# A nanobody against a Trametes DRBM domain-containing protein

The target is a DRBM domain-containing protein from Trametes, possibly a single domain of it.

Target sequence: MANNGGTVELNNYLQARGLVPMLSWEDKPDGPRHETRWISQCKIGGEVLGTGTGPKLNVARDAAANEALVVLHARDANPETEDGGDAKTAVPEPATSGLRDSPEDRSTFR

Starting nanobody, numbered sequentially like the target: QVQLVESGGGSVQAGGSLRLSCAASGQISDLYVVGWFRQAPGKEREGVAALFIDTGRIYYADSVKGRFTVSLDNAKNTVYLQMNSLKPEDTALYYCAAIPKSSLGSLYLRLFNYWGQGTQVTVSA

Co-folded model of the target and the binder:
């Protein structure tokens, strides 16, 4: 659904930072045989950063990747810079005349 | 939509404890994740912890593991950050932030959409 594949977004994030070799997965089937579900753990450098479940492996991995992306971005610590590429080069402007691109960044945010 | 209000900041000596609160104006069950962030003077804002609302999974920054604990009180629509064994380097403006479940259909899961105004924590040596 909706995320267009959390694993795709995670791979892009890791490629931009040279971290793809750090990615690994642990996947297990779960539940009764006639209702098999998957539990996936997304690991970066051996650390579990996300867990997901789903009726298919790709669904479970996408959910785990979504959690990992949230954690990685929170550790990267500048969420307002996510507008594209290395957005740290963007400086916030005090020109508060209707900034709108983010729901509640500090300007009227258009 | 959702407003987030932090409280509980203050001044303590090193080794002390504080508990921050993040009260949400909407239902906390409508949120996918609540995160705690901090920004010290002259430093970039950094993530401290994240709580995934439906699963209860919590992730902590390495610098606070074992000292900070996140909890949720659904009845009060409030997420807490219990900060123990505080150090002078924990001095910062602390924010809570959230991603609503309604944003899971967008391409910006990495963006926290709602932010509080922050509460100051000062730890003296």
């Amino acid at each position: 659904m909706a995320n267009n594949g959390g694993t795709v977004e995670l791979n892009n994030y890791l490629q931009a930072r040279g971290l793809v070799p750090m990615l690994s997965w642990e996947d297990k089937p779960d539940g009764p045989r006639h209702e098999t579900r998957w539990i996936s753990q997304c690991k970066i450098g051996g650390e579990v950063l996300g867990t997901g479940t789903g009726p298919k492996l790709n669904v479970a991995r996408d959910a785990a990747a979504n959690e990992a992306l949230v954690v990685l971005h929170a550790r990267d610590a500048n969420p307002e810079t996510e507008d594209g590429g290395d957005a740290k080069t963007a400086v916030p402007e005090p020109a508060t005349s209707g900034l709108r691109d983010s729901p509640e960044d500090r300007s009227t945010f258009r | 939509q959702v407003q987030l209000v932090e409280s509980g900041g203050g001044s303590v000596q090193a080794g002390g404890s504080l508990r921050l609160s993040c009260a949400a104006s909407g239902q906390i069950s409508d949120l996918y994740v609540v995160g705690w962030f901090r920004q010290a003077p002259g430093k970039e804002r950094e993530g401290v912890a994240a709580l995934f609302i439906d699963t209860g999974r919590i992730y902590y920054a390495d610098s606070v593991k074992g000292r900070f604990t996140v909890s949720l009180d659904n009845a009060k629509n409030t997420v807490y950050l219990q900060m123990n064994s505080l150090k002078p380097e924990d001095t910062a403006l602390y924010y809570c932030a959230a991603i609503p479940k309604s944003s899971l259909g967008s391409l910006y899961l990495r963006l926290f959409n709602y932010w509080g105004q922050g509460t100051q924590v000062t730890v003296s040596a």

All structures and binding changes described here are computed predictions, not experimental observations.

## The CDR2 salt bridge and the CDR3 loop

The mutant with lysine in place of the binder's Arg57, set against the starting design as baseline, is predicted to be a far weaker binder. Arg57, in CDR2, rests on Thr51 in a target strand and forms a salt bridge with Glu67 in a target helix. Lysine keeps the charge, yet the complex cannot be modelled with confidence. Arginine's longer reach and broad guanidinium group may be needed to serve both partners.

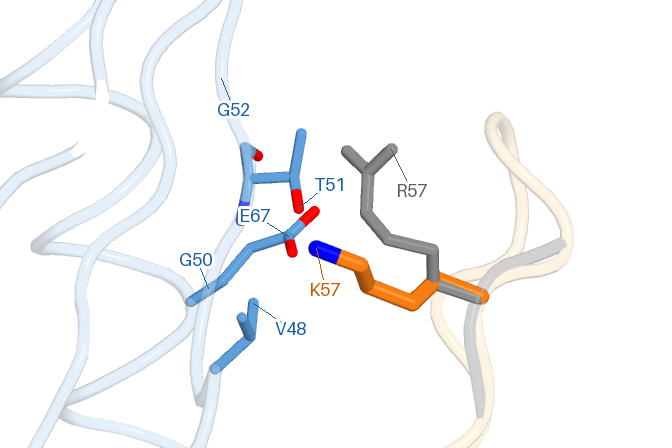
Lysine in place of Arg57, laid onto the earlier pose near target Thr51 and Glu67, with the old side chain gray, the new one orange and target residues blue. Throughout, dashed lines are the polar contacts of just the one model drawn; the text counts only contacts that most of the models share.

With isoleucine in place of Leu104 in CDR3, the nanobody is predicted to bind more tightly. Leucine only grazes target Ala2, and isoleucine only grazes Asn66. The benefit probably comes from the accompanying shift in pose, which brings the binder's Leu107 against target Asn66 and Leu69, and its Tyr108 against Glu9. This mutant becomes the baseline.

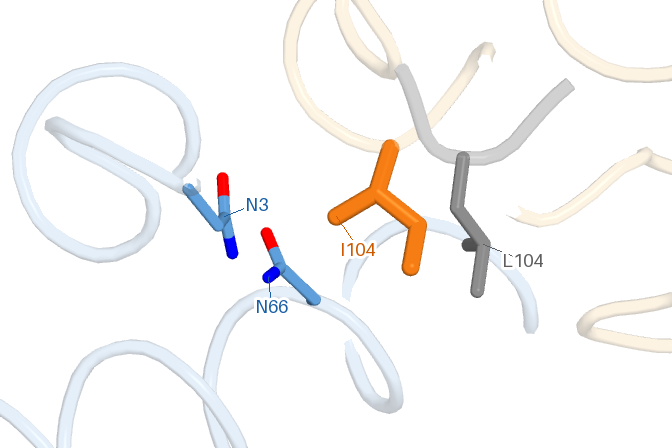
Isoleucine in place of Leu104, with target Asn3 and Asn66.

Alanine in place of Asn113, also in CDR3, makes the binder inferior to the baseline in predicted binding. Neither side chain keeps in contact with the target, but the pose moves: the binder's Leu107 leaves target Leu69, and its Leu111 leaves Val70. Asn113 may help shape the loop that presents these leucines.

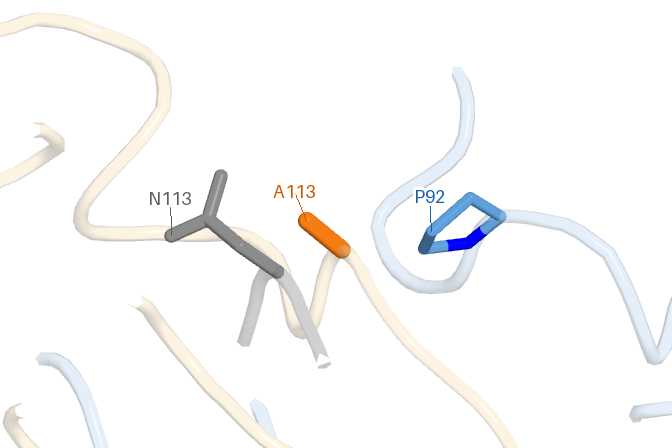
Alanine in place of Asn113, with target Pro92.

## The CDR2 aromatics and the helix face

After glycine goes in place of Phe52, valine in place of Tyr59 and aspartate in place of Arg110, modelled binding deteriorates sharply. In the baseline, Phe52 lies against target Glu67 and Val70. Tyr59 covers Leu49 and Val71 and hydrogen-bonds to Glu67 and the Leu49 backbone, while Arg110 in CDR3 has no lasting partner. No reliable pose remains. Losing both CDR2 rings is a plausible cause, though the changes cannot be separated.

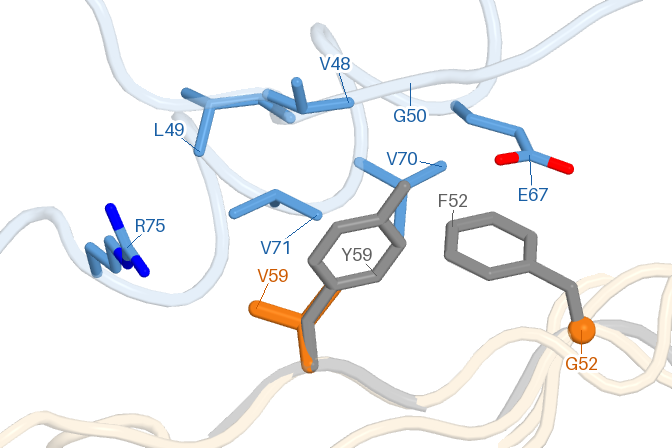
Valine in place of Tyr59 and glycine in place of Phe52, laid onto the earlier pose near target Leu49, Glu67, Val70 and Val71.

The mutant with glutamate in place of Leu107 is classed as lowering predicted affinity. Leucine sits against Asn66 and Leu69 on the target helix, whereas glutamate merely brushes Glu9. The pose shifts, and the binder's Tyr108 loses its contact with Glu9. A carboxylate is probably a poor substitute for nonpolar packing, especially near another acid.

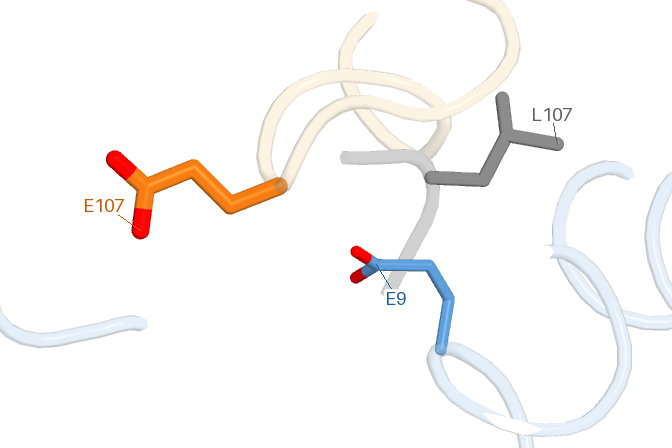
Glutamate in place of Leu107 near target Glu9, with the old binder laid onto the new pose.

For leucine in place of Phe52, glycine in place of Arg57 and phenylalanine in place of Tyr108, the prediction is greatly weakened binding. These changes shrink the side chain on target Glu67 and Val70, remove the salt bridge to Glu67, and take the hydroxyl from the ring beside Glu9. The model finds no dependable placement. Given the lysine mutant, losing Arg57 might be enough to explain this.

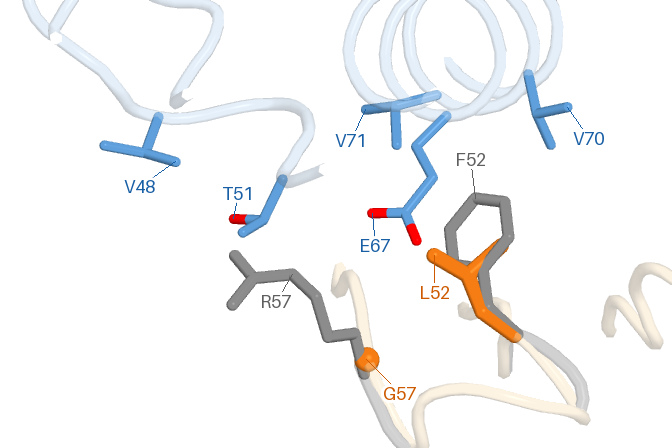
Leucine in place of Phe52 and glycine in place of Arg57, laid onto the earlier pose near target Thr51, Glu67, Val70 and Val71.

The mutant with threonine in place of Phe52, isoleucine in place of Leu107 and tyrosine in place of Arg110 is expected to be a much weaker binder than the baseline. Its pose is too uncertain to interpret. Arg110 has no stable contact to lose, but Phe52 and Leu107 both lie on the target helix. Side chains branched close to the backbone may fit there poorly, although no one change can be blamed.

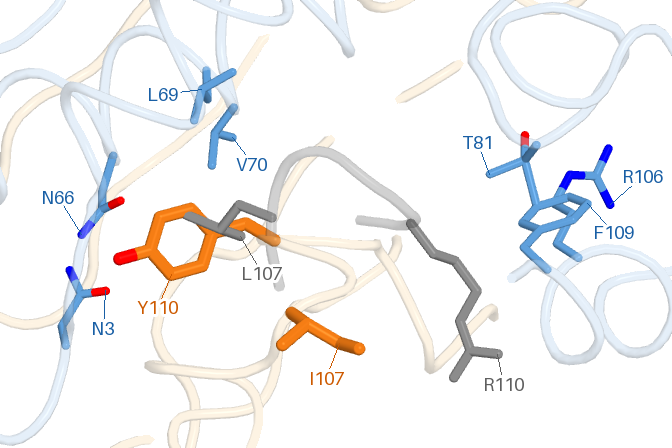
Tyrosine in place of Arg110 and isoleucine in place of Leu107, laid onto the earlier pose near target Asn66, Leu69, Val70 and Thr81.

With glutamine in place of Arg57, phenylalanine in place of Tyr59 and leucine back in place of Ile104, the nanobody is predicted to bind far more loosely. Glutamine cannot form a salt bridge with target Glu67, phenylalanine lacks tyrosine's hydrogen-bonding hydroxyl, and leucine undoes the earlier favorable change near Asn66. Any of these could contribute, and there is no trustworthy pose to distinguish them.

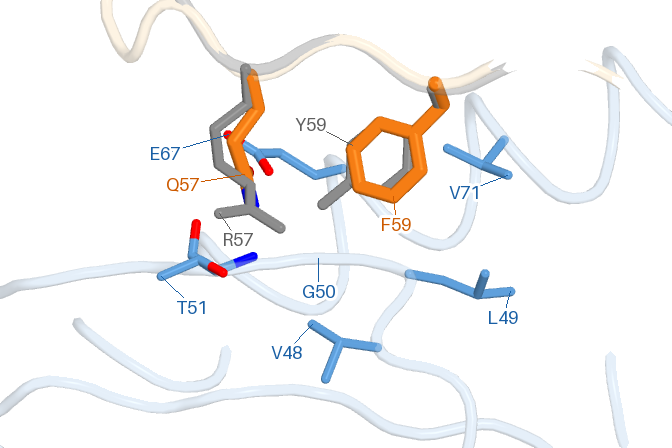
Phenylalanine in place of Tyr59 and glutamine in place of Arg57, laid onto the earlier pose near target Leu49, Thr51, Glu67 and Val71.

Alanine in place of Phe52 makes the binder far inferior to the baseline in modelled binding. This change alone leaves the complex without a credible pose. A methyl group cannot span target Glu67 and Val70 as the ring does, which suggests that Phe52 anchors CDR2 on the helix.

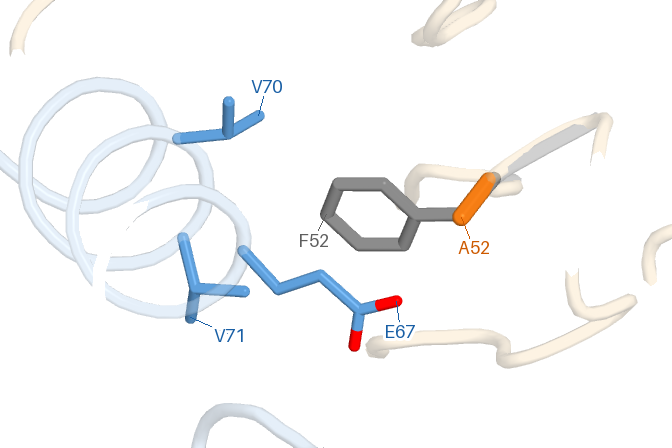
Alanine in place of Phe52, laid onto the earlier pose near target Glu67, Val70 and Val71.

## Side chains around target Val70 and Glu67

After phenylalanine goes in place of Tyr108, asparagine in place of Leu111 and valine in place of Phe112, predicted binding deteriorates. In the baseline, Leu111 contacts target Val70 and His73, and Phe112 also contacts Val70. Asn111 only skims the target's Phe109, and Val112 has no steady partner. As the pose shifts, the binder's Phe108 moves from Glu9 to Asn66 and Leu69, which Leu107 vacates. This exchange apparently does not make up for the lost packing on Val70.

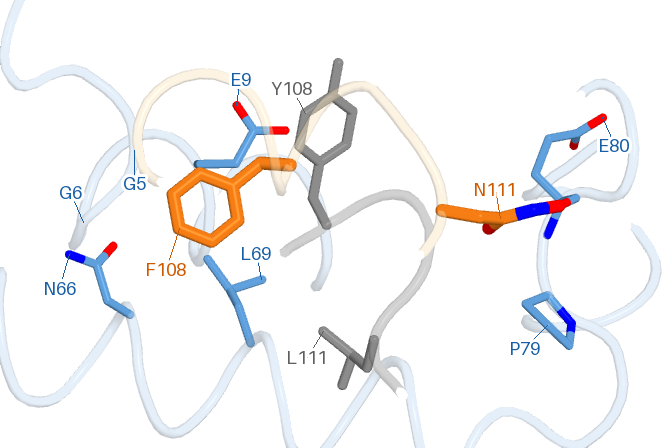
Phenylalanine in place of Tyr108 and asparagine in place of Leu111, with target Glu9, Asn66 and Leu69.

The mutant with leucine in place of Arg57 is classed as strongly lowering predicted affinity. Leucine might still touch target Thr51, but it offers no charge to Glu67, and the model cannot settle on a pose. Together with the lysine result, this suggests that neither nonpolar bulk nor positive charge alone replaces arginine.

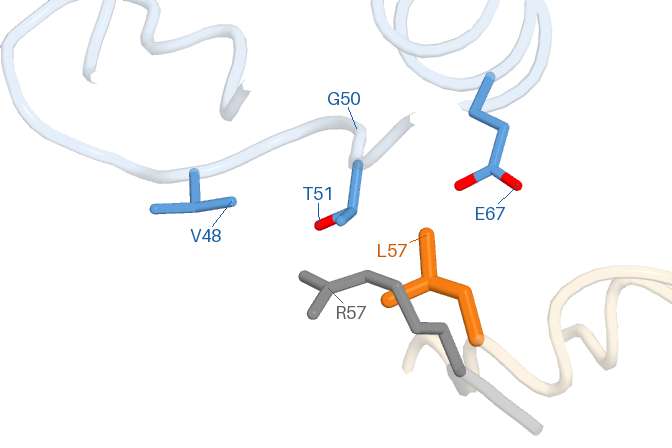
Leucine in place of Arg57, laid onto the earlier pose near target Thr51 and Glu67.

For alanine in place of Val33 in CDR1, with valine in place of Ile99 and proline in place of Leu109 in CDR3, the prediction is greatly improved binding. Ala33 only grazes target Val70, where valine sat firmly, while Val99 keeps isoleucine's contact with that residue. Pro109 lightly touches His73, whereas leucine had no regular partner. The pose shifts: the binder's Ile104 settles on Asn66, Leu111 on Leu69 and framework Glu44 on Ala77, while Leu107 and Tyr108 give up their contacts.

Smaller side chains may let the helix seat more closely, and proline may stiffen the loop, but the credit belongs to the set. All three changes join Ile104 in the new baseline.

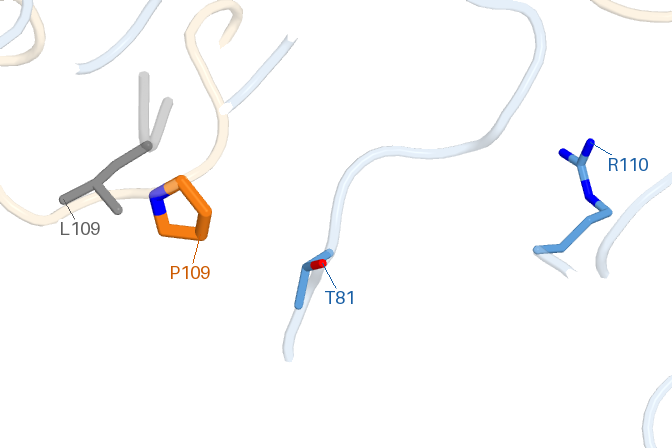
Proline in place of Leu109, with the target's Thr81 and Arg110.

## The helix from Val70 to Arg75 and the neighboring strand

The mutant with histidine in place of Tyr59, set against this baseline, is predicted to be a roughly equivalent binder. Tyrosine now lies against target Val71 and Arg75 and hydrogen-bonds to Arg75. In a shifted pose, histidine keeps the Val71 contact and hydrogen-bonds to both Arg75 and Glu47. Either polar ring seems able to do the job, and the baseline keeps tyrosine.

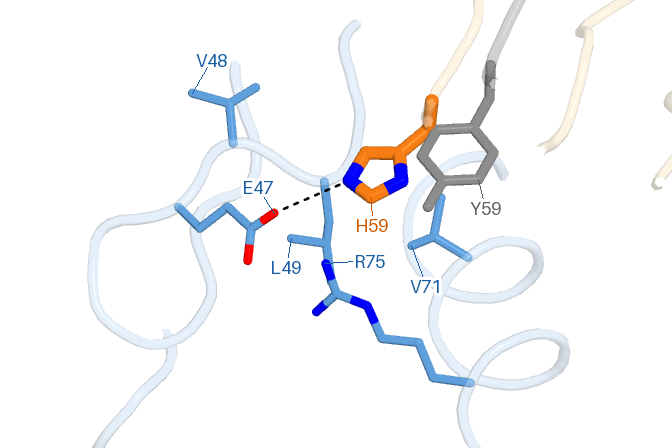
Histidine in place of Tyr59, with target Glu47, Val71 and Arg75.

With leucine in place of Phe112, the nanobody is expected to bind much more loosely. The phenyl ring covers target Val70, His73 and Ala74, whereas leucine makes no lasting contact. The pose moves, and the binder's Val99 also leaves Val70. This patch appears to need the ring's size and flat shape as well as its nonpolar character.

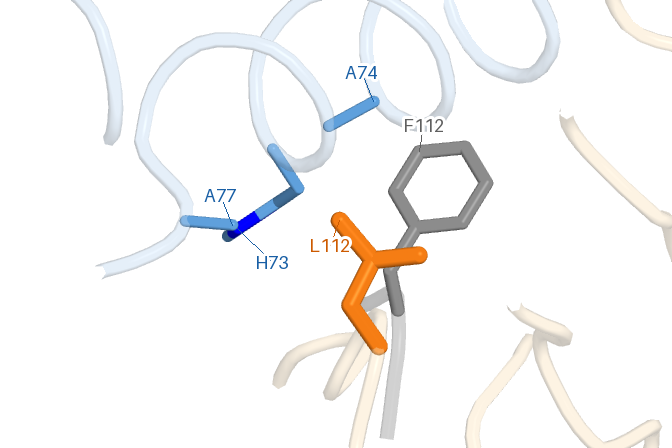
Leucine in place of Phe112 near target His73, Ala74 and Ala77, with the old binder laid onto the new pose.

Glycine in place of Arg57, serine in place of Arg110 and isoleucine in place of Leu111 together make the binder inferior in predicted binding. Glycine forfeits the salt bridge to target Glu67, along with the packing and backbone hydrogen bond at Thr51. Position 110 trades faint contacts with Thr81 and Glu82 for one with His73. Ile111 keeps His73 but loses Leu69 and Val70. In the altered pose, the binder's Thr55 hydrogen-bonds to Glu67, while Glu44 leaves Ala77 and Phe52 leaves Val71. The cost is probably spread over several of these losses.

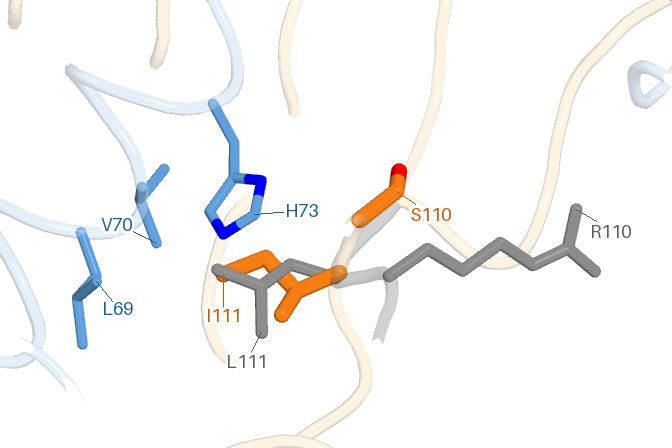
Serine in place of Arg110 and isoleucine in place of Leu111 near target Leu69, Val70 and His73, with the old binder laid onto the new pose.

After serine alone goes in place of Arg57, modelled binding deteriorates. Serine gives up target Thr51 and scarcely reaches Glu67. The pose adjusts, and the binder's Thr55 again hydrogen-bonds to Glu67, perhaps compensating in part. The loss is milder than with lysine or leucine, but those mutants come from earlier baselines, so serine is not necessarily the better substitute.

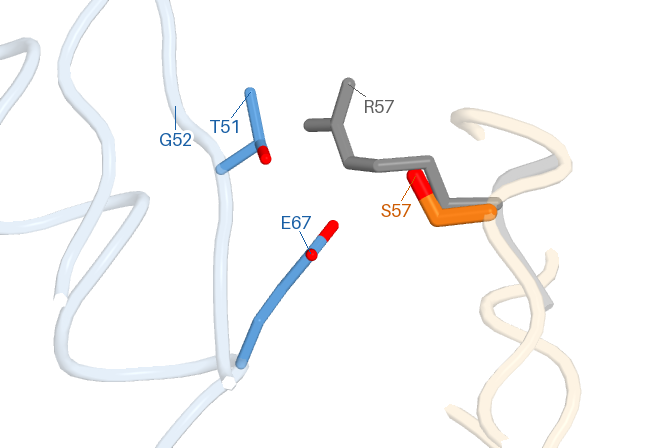
Serine in place of Arg57, with target Thr51, Gly52 and Glu67.

The mutant with aspartate in place of Tyr59 is classed as sharply lowering predicted affinity. Aspartate still touches target Val71 and even forms a salt bridge with Arg75, but it brings a negative charge close to Glu47. The pose shifts, and the binder's Arg57 abandons Thr51 for the Leu49 backbone. Since histidine is tolerated, repulsion and the missing ring probably outweigh the new ion pair.

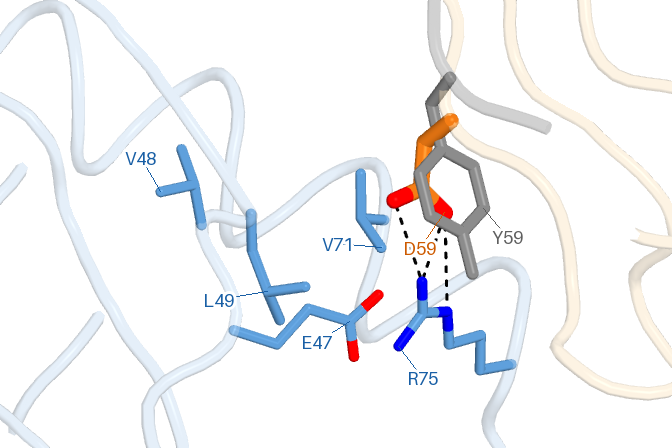
Aspartate in place of Tyr59, with target Glu47, Leu49, Val71 and Arg75.

For glycine in place of Ala33, tyrosine in place of Phe52 and tyrosine in place of Arg110, the prediction is greatly weakened binding. In the baseline, Phe52 covers target Glu67, Val70 and Val71, while Ala33 grazes Val70 and Arg110 grazes Thr81 and Glu82. The mutant has no convincing pose. An added hydroxyl might crowd the helix, or glycine might loosen CDR1, but the contacts do not identify the cause.

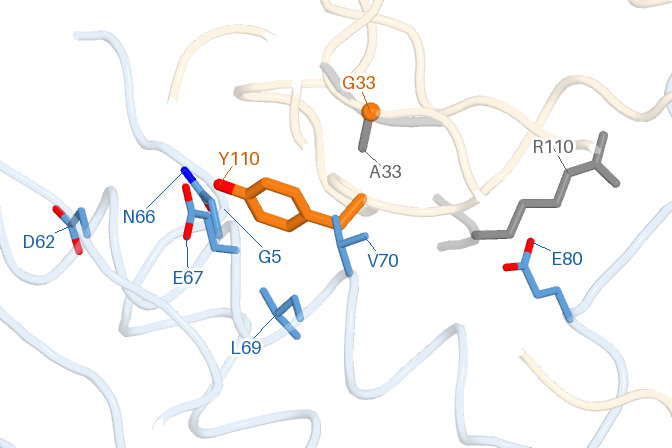
Tyrosine in place of Arg110 and glycine in place of Ala33, laid onto the earlier pose near target Asn66, Leu69, Val70 and Glu80.

## The interface as a whole

The best design carries Ala33, Val99, Ile104 and Pro109. It is predicted to bind far better than the starting nanobody, and its interface is modelled with confidence.

Final sequence: QVQLVESGGGSVQAGGSLRLSCAASGQISDLYAVGWFRQAPGKEREGVAALFIDTGRIYYADSVKGRFTVSLDNAKNTVYLQMNSLKPEDTALYYCAAVPKSSIGSLYPRLFNYWGQGTQVTVSA

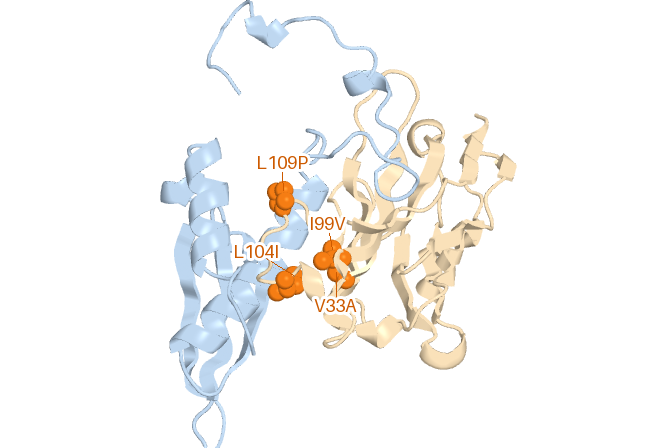
The final complex, with the target pale blue, the binder pale orange and the side chains that differ from the start as orange spheres.

The predictions favor a binder that covers the target helix from Asn66 to Arg75 with well-fitted, largely nonpolar side chains. Target Val70 is the center, met by the binder's Tyr32, Phe52, Val99, Leu111 and Phe112. Phenylalanine is favored at 52 and 112, where smaller single replacements are very costly. Leucine at 111 extends the coverage to Leu69 and His73, and isoleucine at 104 meets Asn66. The framework also takes part: Phe37 lies on target Ala74, Gly47 forms a backbone hydrogen bond with it, and Glu44 rests on Ala77.

Beside this patch, the predictions favor arginine at 57 to link target Glu67 with Thr51, and a polar ring, tyrosine or histidine, at 59 to meet Val71 and Arg75. Smaller residues at 33 and 99 with proline at 109 are favored as a combination. They disfavor replacing Arg57, even with lysine, shrinking the phenylalanines, and putting acids at 59 or 107, near target Glu47 and Glu9. They also caution against trimming Asn113, which seems to support the interface without steadily touching the target.